The target was a GCN5-related N-acetyl transferase from Bifidobacterium.

Target sequence: MAVHLLAFDGNRAVATCRFYADPDHSDQPGRYVIARLAVLPDAQGRGIGSQLLADAERRIAHSGGTIAAVHSENDHYKFYERRGYQLTDELYDDGRHGWLIKALI

Starting nanobody, numbered sequentially along the chain: QVQLQESGGGLVQAGGSLRLSCAASGSISRKIFMGWYRQAPGKQRELVAVIAKEENNPADSVKGRFTISRDNAKNTVYLQMDSLRPEDTAVYYCNAMGVGGTGTSYWGQGTQVTVSS

Folding the sequences together gives this model.
């Protein structure tokens, strides 16, 4: 079951993401995926994406989560790395996208 | 393929120390997160500590007592356990993370740690 988060500017939803317990790693209790982080173009550059990511991480940790994983295009690796994620060796399409993980502990 | 083998478990008195080792076969990138989990009887497996690159990240319940480290030249990850308590009694498992959401998860067979009062 995924949890969906929205960020609002007034009454307008401007950013979203979702998180869920990682079904491909059920042997690692507390591992979650954060997915589909997106900010509307006219709301970008205001820190909303990083705030929503941090909120997802806090909610995961509150639920007993210990590891967050994201799948990202390579032009966004730096966004996640600046926020404590580490690029893994799970890379696709000559490194054009891959998985990053962050310890929440 | 990665195969993991734990060692260093045993019986120890409360307040004592143990050092667990996890030897890995095959190439292990510094990008792979290595972790220690433990499972006590009747409890769910829980993350104890994780290391990425050189950064030690112990869980809050063992912070200040346990330290995870790695020696990439030996393909080995260590868990130094100090000030052991009876509640630390569990099977300790080494795990390799970072193969992604669809990749293979690698686990060792586990090593028993028993802390007597």
């Amino acid at each position: 079951m995924a949890v969906h988060l929205l960020a609002f500017d007034g009454n307008r939803a401007v950013a979203t993401c979702r998180f869920y317990a990682d079904p491909d790693h059920s042997d690692q209790p507390g591992r979650y995926v954060i997915a589909r982080l997106a900010v509307l173009p006219d709301a970008q550059g205001r820190g909303i994406g990083s705030q929503l990511l941090a909120d997802a991480e806090r909610r995961i940790a509150h639920s007993g989560g210990t590891i967050a994983a994201v799948h990202s295009e390579n032009d966004h690796y730096k966004f996640y790395e600046r926020r404590g994620y580490q690029l893994t060796d799970e890379l696709y399409d000559d490194g054009r996208h891959g998985w990053l993980i962050k310890a929440l502990i | 393929q990665v195969q993991l083998q734990e060692s260093g478990g045993g019986l120890v008195q409360a307040g004592g120390s143990l050092r667990l080792s996890c030897a890995a076969s095959g190439s292990i990138s510094r990008k792979i997160f290595m972790g220690w989990y433990r499972q006590a009887p009747g409890k769910q497996r829980e993350l104890v500590a994780v290391i990425a690159k050189e950064e030690n990240n112990p869980a809050d319940s063992v912070k200040g007592r346990f330290t995870i480290s790695r020696d990439n030249a030996k393909n080995t990850v260590y868990l130094q356990m100090d000030s052991l308590r009876p509640e630390d009694t569990a099977v300790y498992y080494c795990n390799a993370m970072g193969v992604g959401g669809t990749g293979t998860s690698y686990w060792g067979q586990g090593t028993q740690v028993t802390v007597s009062s």

All structures and outcomes here came from computational prediction, and none was measured in an assay.

The first mutant combined three binder replacements: Ile32 to Asn, Gly100 to Tyr and Gly103 to Thr. Ile32, in CDR1, had grazed the target's Asp89, while in CDR3 both glycines lay near its Glu90 and Gly103 also neared its His25. Predicted affinity decreased relative to the parent sequence, which was kept. No reliable binding pose emerged, and the loss could not be assigned to any one replacement.

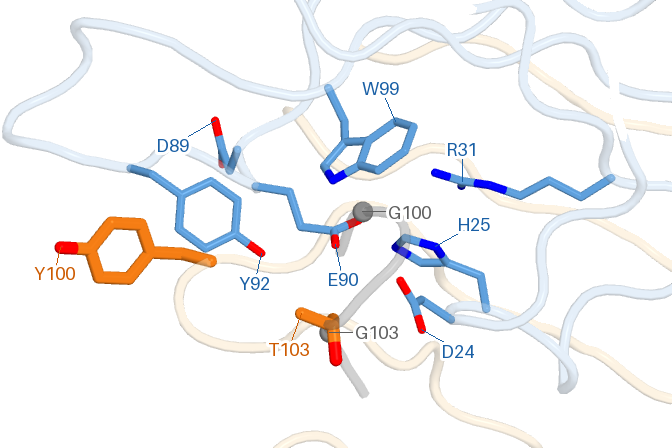
Gly103 to Thr and Gly100 to Tyr near target His25, Arg31, Glu90 and Trp99, with old side chains gray, new ones orange and target residues blue. Only one of the repeated predictions is pictured each time, with dashes for its possible hydrogen bonds; the discussion ignores those that don't recur across predictions.

Next, Met97 in the binder's CDR3, which packed against the target's Ile67, was changed to Phe. The mutant was predicted to bind much less strongly and was dropped. Its placement was uncertain. Both residues are hydrophobic, so shape was the likelier problem: a rigid ring may not fit where a flexible, unbranched chain had.

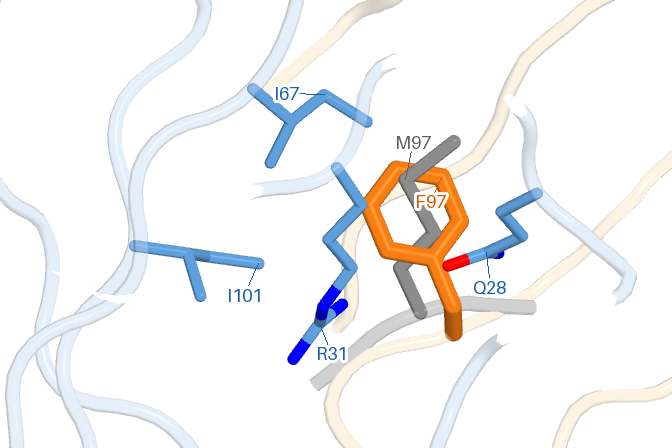
Met97 to Phe, with target Gln28, Arg31, Ile67 and Ile101.

Gly100 to Asp put an acid at a CDR3 position that had only brushed the target's Glu90. The modelled binder held on far more loosely than the parent sequence, and the replacement was discarded. No dependable pose was found. The loop may have needed glycine's small size or backbone freedom, with repulsion from Glu90 a possible extra cost.

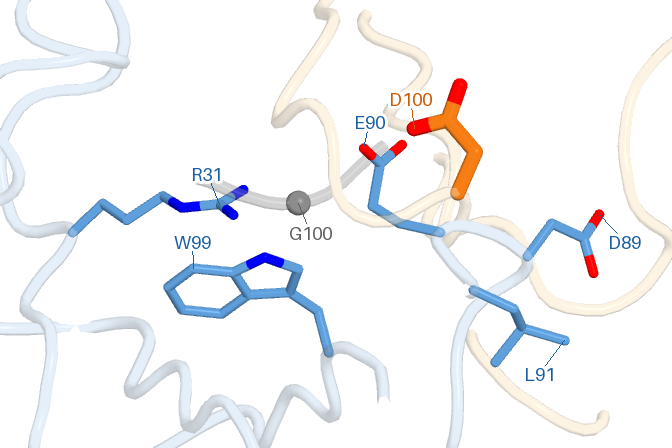
Gly100 to Asp, laid onto the parent pose, with target Arg31, Asp89, Glu90 and Trp99.

Ala59 to Arg lengthened a CDR2 residue at the edge of the target's Ile105. This appeared unfavorable to predicted binding and was not retained. The mutant could not be placed with confidence. A long, charged side chain may have suited that hydrophobic neighbor poorly, though the original contact was too faint to say much.

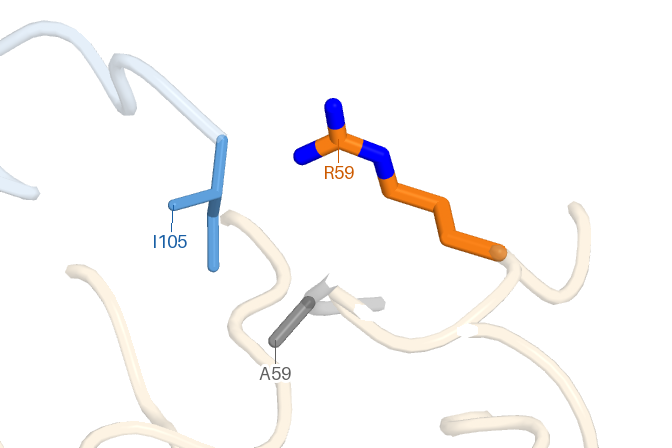
Ala59 to Arg, laid onto the parent pose, beside target Ile105.

Ser29, in CDR1, formed a hydrogen bond with the target's Asp89 and was replaced by Lys. By the model's reckoning this made a weaker binder, so the parent sequence stood. Lysine could in principle pair with aspartate, but no trustworthy pose showed such a salt bridge. Its longer chain may have been awkward in the space serine occupied.

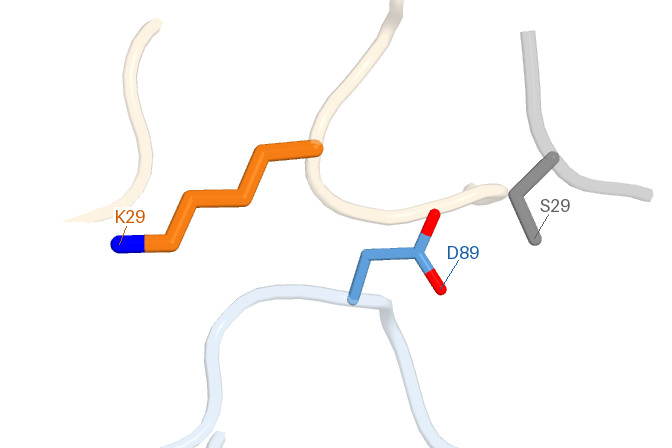
Ser29 to Lys, laid onto the parent pose, beside target Asp89.

Phe33 to Val, Gly98 to Arg and Ser105 to Asp were made together. Phe33, in CDR1, had rested on the target's Gln86 and Ile101. In CDR3, Gly98 had skimmed target Thr88, Asp89 and Glu90, and Ser105 had hydrogen-bonded to target Asp27 and Gln28. The mutant's predicted binding fell far short of the parent's, and it was set aside without a settled pose. Lost aromatic packing, a crowded loop and an acid facing Asp27 were all plausible, inseparable causes.

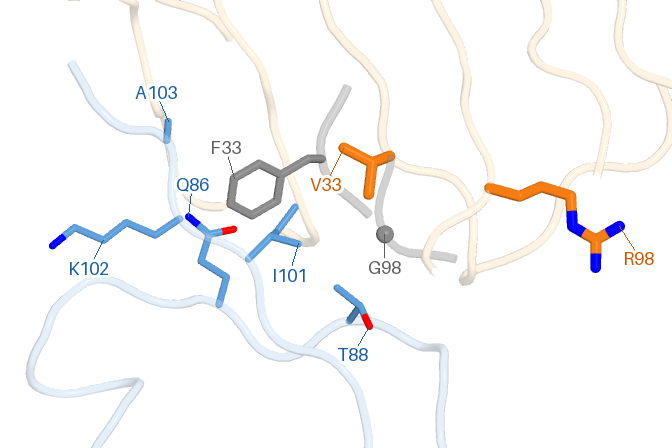
Phe33 to Val and Gly98 to Arg, with target Gln86, Thr88, Ile101, Lys102 and Ala103.

Lys31 to Tyr altered a CDR1 residue in light contact with the target's Leu87, Thr88 and Asp89. Computed affinity dropped sharply, and lysine was kept. The new pose was unreliable. A flexible, positive side chain may have suited this acidic neighborhood better than an aromatic ring.

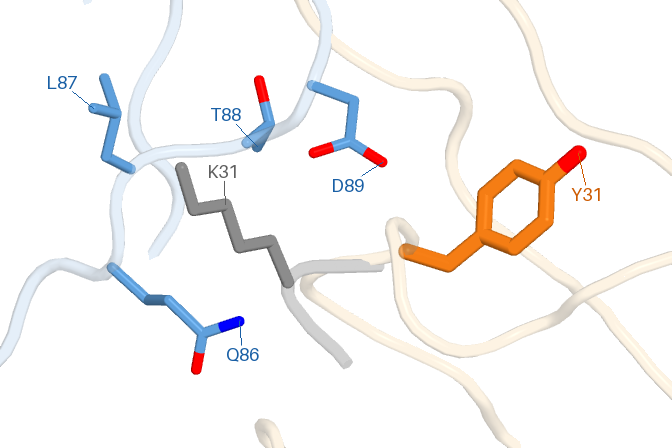
Lys31 to Tyr, laid onto the parent pose, with target Gln86, Leu87, Thr88 and Asp89.

Gly100, on the fringe of the target's Glu90, was then changed to Leu. This mutant was expected to bind less strongly than the parent sequence and was not carried forward. It too lacked a clear pose. Since neutral leucine and acidic aspartate had both done harm, giving up glycine seemed the shared problem.

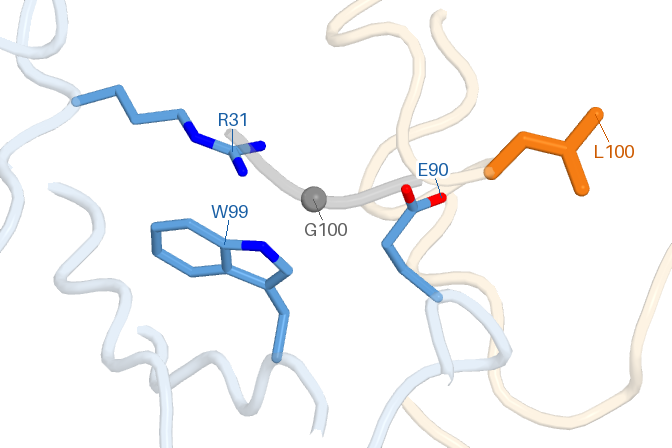
Gly100 to Leu, laid onto the parent pose, with target Arg31, Glu90 and Trp99.

Ala52 to Arg enlarged a CDR2 residue that just reached the target's Gln86. In the prediction, the binder's hold became much looser, and the replacement was rejected. No convincing complex formed. There may have been too little room for arginine, but the slight original contact did not explain so large a loss.

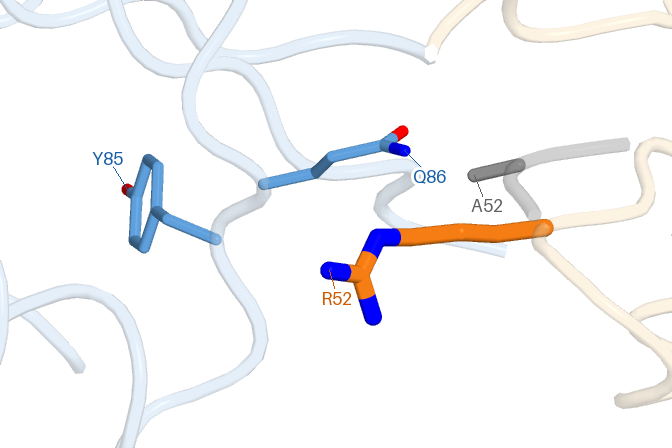
Ala52 to Arg, with target Tyr85 and Gln86.

The next mutant carried Ser29 to Gly, Phe33 to Trp and Asn95 to Leu. Ser29 had hydrogen-bonded to the target's Asp89, Phe33 had lain against its Gln86 and Ile101, and Asn95, at the base of CDR3, had grazed its Gln28. The combination seemed highly unfavorable to modelled binding and was dropped. With the pose uncertain, the lost hydroxyl, the larger ring and the lost amide all remained suspects.

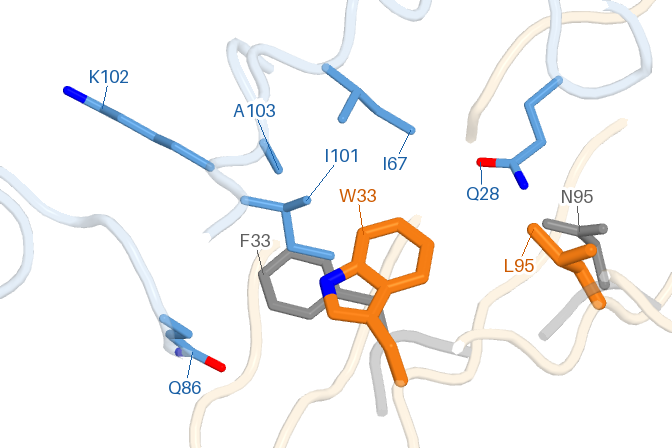
Phe33 to Trp and Asn95 to Leu, with target Gln28, Ile67, Gln86 and Ile101.

Asn95 to Leu was then made alone, at the same marginal contact with the target's Gln28. The model judged it a far weaker binder than the parent sequence, which stayed in place. Again there was no firm pose. This replacement alone could have accounted for the preceding loss, perhaps because asparagine's polar amide supported the base of CDR3 or suited the nearby glutamine.

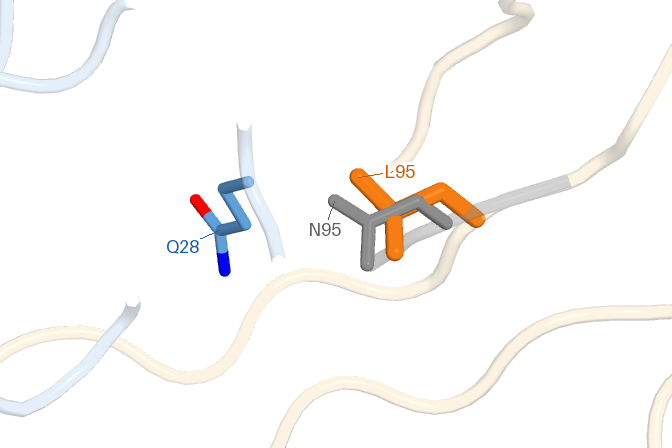
Asn95 to Leu, beside target Gln28.

Lys31 to Phe, Phe33 to Trp and Gly100 to Ser followed as one mutant. Lys31 had bordered target residues Leu87 to Asp89, Phe33 had packed against target Gln86 and Ile101, and Gly100 had brushed target Glu90. Predicted binding greatly underperformed the parent's, and none was kept. The pose was unresolved. The result agreed with earlier losses from an aromatic at binder position 31 or a side chain at 100, but said little about tryptophan itself.

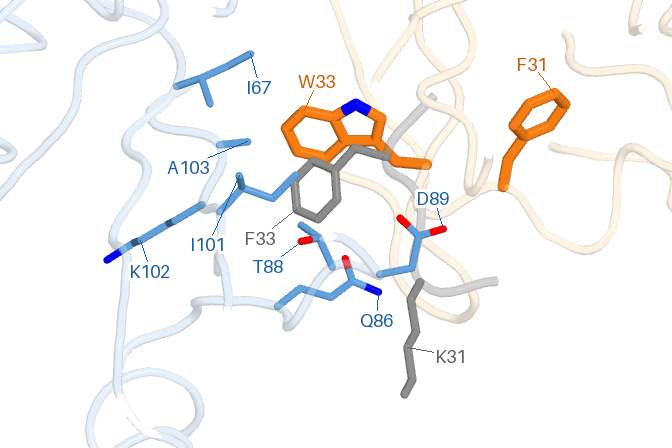
Phe33 to Trp and Lys31 to Phe, with target Gln86, Thr88, Asp89 and Ile101.

Glu54 to Arg and Pro58 to Tyr in CDR2 were combined with Val99 to Ala in CDR3. Glu54 had made no consistent target contact, Pro58 had skimmed the target's Ile105, and Val99 had grazed its Glu90. Predicted affinity increased, and this mutant became the parent sequence.

Arg54 still had no steady partner, and Tyr58 remained at the margin of Ile105. Ala99, however, packed against target Thr88, Glu90 and Trp99, and its backbone hydrogen-bonded to target His25 and Arg31. Binder Val50 and Asn57 gained packing on target Ala103 and Ile105, respectively, while the binder lost its Ser29 bond to Asp89 and its Lys53 packing on Gln86. The smaller alanine may have let CDR3 settle closer, although no replacement was tested alone.

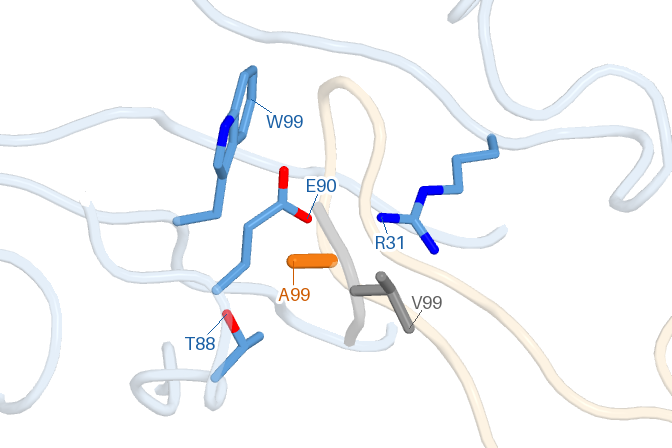
Val99 to Ala, with target Arg31, Thr88, Glu90 and Trp99.

Ser105 to Gly removed a CDR3 hydroxyl that, in the new parent, hydrogen-bonded to the target's Asp27. The mutant was predicted to bind about as strongly, and serine was retained. Gly105 made only glancing contact with target His25, Asp27 and Gln28, and the backbone bond from binder Gly103 to target Glu90 also disappeared. These bonds apparently added little net benefit, perhaps because water could replace them.

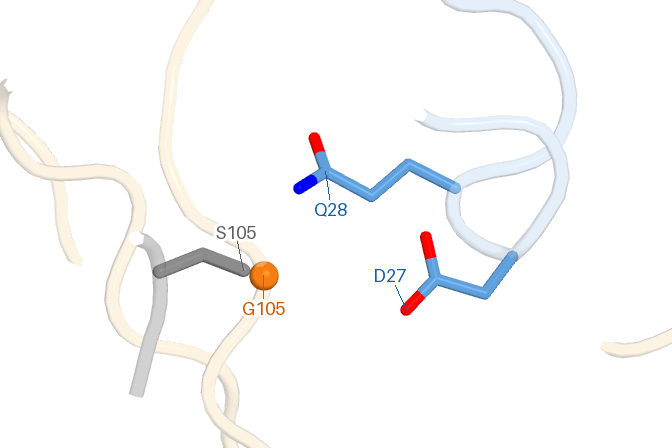
Ser105 to Gly, with target Asp27 and Gln28.

Tyr58 to Thr shortened the CDR2 residue at the edge of the target's Ile105. The modelled binder held on about as tightly as the parent sequence, which was left unchanged. Thr58 touched Ile105 just as lightly, while binder Val50 lost its packing on target Ala103 and binder Ala99 its backbone bond to target Arg31. The tyrosine ring therefore seemed unnecessary for the earlier gain.

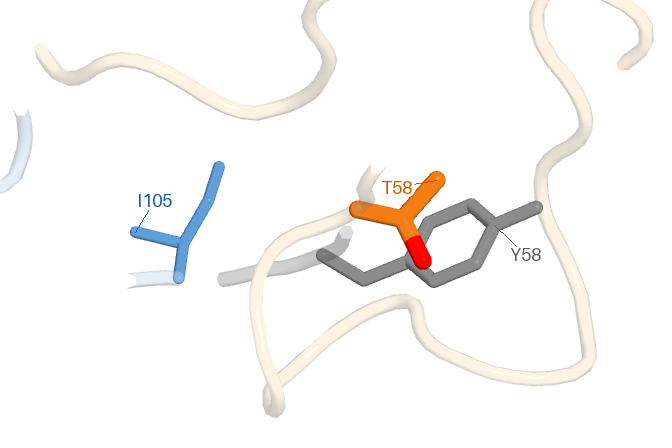
Tyr58 to Thr, beside target Ile105.

Gly101 to Pro changed a CDR3 residue in loose contact with the target's Asp24, His25, Glu90 and Trp99. This proved highly favorable to predicted binding, and the mutant became the parent sequence. Pro101 packed against Trp99. The backbone of binder Ala99 gained a hydrogen bond to target Glu90, while that of binder Thr102 lost one. Proline's ring probably offered the tryptophan a nonpolar surface and may also have stiffened the loop in a suitable shape.

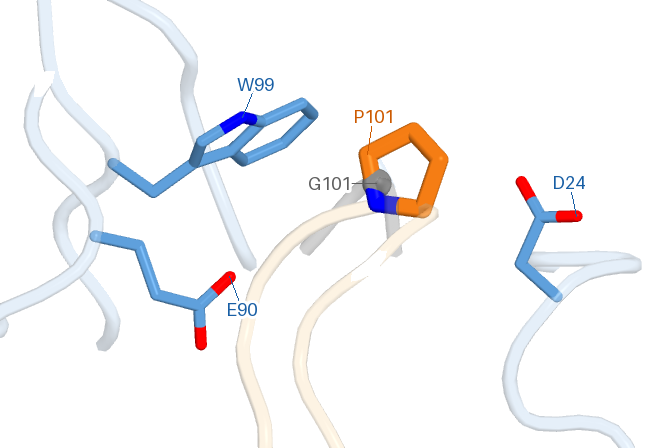
Gly101 to Pro, with target Asp24, Glu90 and Trp99.

Met97 to Val shortened the CDR3 side chain that rested on the target's Ile67. By the model's reckoning the mutant was a far weaker binder, and methionine was kept. The nanobody adopted a different pose, with Val97 against the target's Pro41. Taken with the phenylalanine result, this suggested that the Ile67 contact depended on methionine's reach and flexibility as well as its hydrophobicity.

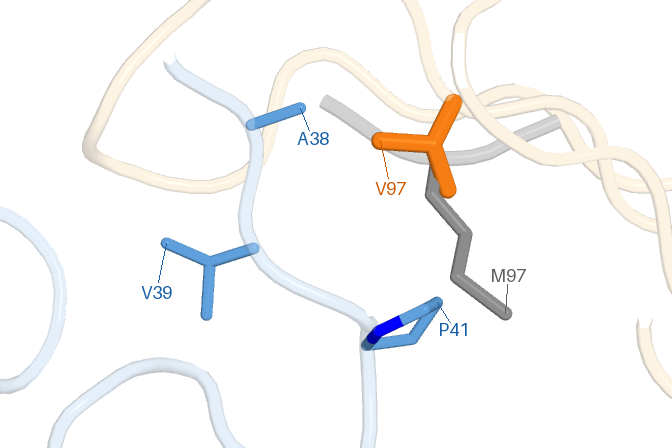
Met97 to Val, with the parent binder laid onto the new pose, near target Ala38, Val39 and Pro41.

The best design carried Glu54 to Arg, Pro58 to Tyr, Val99 to Ala and Gly101 to Pro. It was predicted to bind far better than the starting nanobody, with a confidently modelled interface.

Final sequence: QVQLQESGGGLVQAGGSLRLSCAASGSISRKIFMGWYRQAPGKQRELVAVIAKRENNYADSVKGRFTISRDNAKNTVYLQMDSLRPEDTAVYYCNAMGAGPTGTSYWGQGTQVTVSS

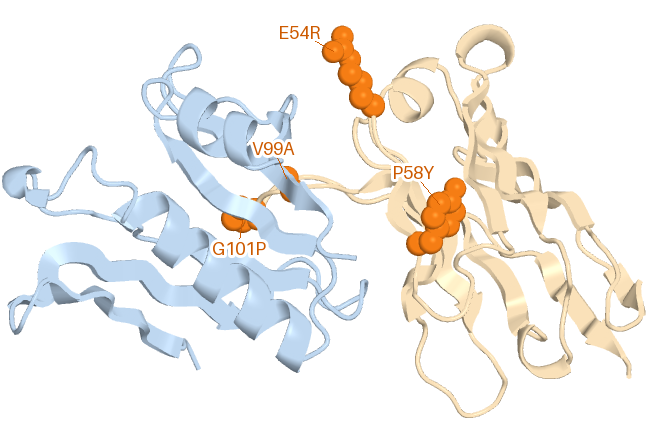
The final complex, with the target pale blue, the binder pale orange and side chains that differ from the start as orange spheres.

The predictions favored a compact CDR3 that bonded to the target largely through its backbone. Binder Gly98, Ala99, Gly100 and Gly103 together reached target His25, Arg31 and Glu90, while Ala99 and Pro101 packed against target Trp99 and Thr102 hydrogen-bonded to target Tyr92. Small residues at 99 and 100 followed by proline suited this region, and the proline was the clearest individual gain.

Around that loop, the modelled interface relied on binder Met97 against target Ile67, Phe33 against Gln86, Ile101 and Lys102, and Asn57 against Ala103 and Ile105. The framework contributed too, with Leu47 on target Thr66, Ile67 and Ile105, Tyr37 on Gln28, Arg45 on Pro29, and Trp107 on Asp27 and Gln28. Of these binder residues, only Met97 was varied alone. Position 58 tolerated threonine and position 105 glycine.

The predictions argued against a side chain at binder position 100, a ring or short branched residue at 97, leucine at 95, an aromatic at 31, and long positive residues at 29, 52 or 59. Overall, they favored a close fit of small residues over added bulk, even where the original residue hardly touched the target.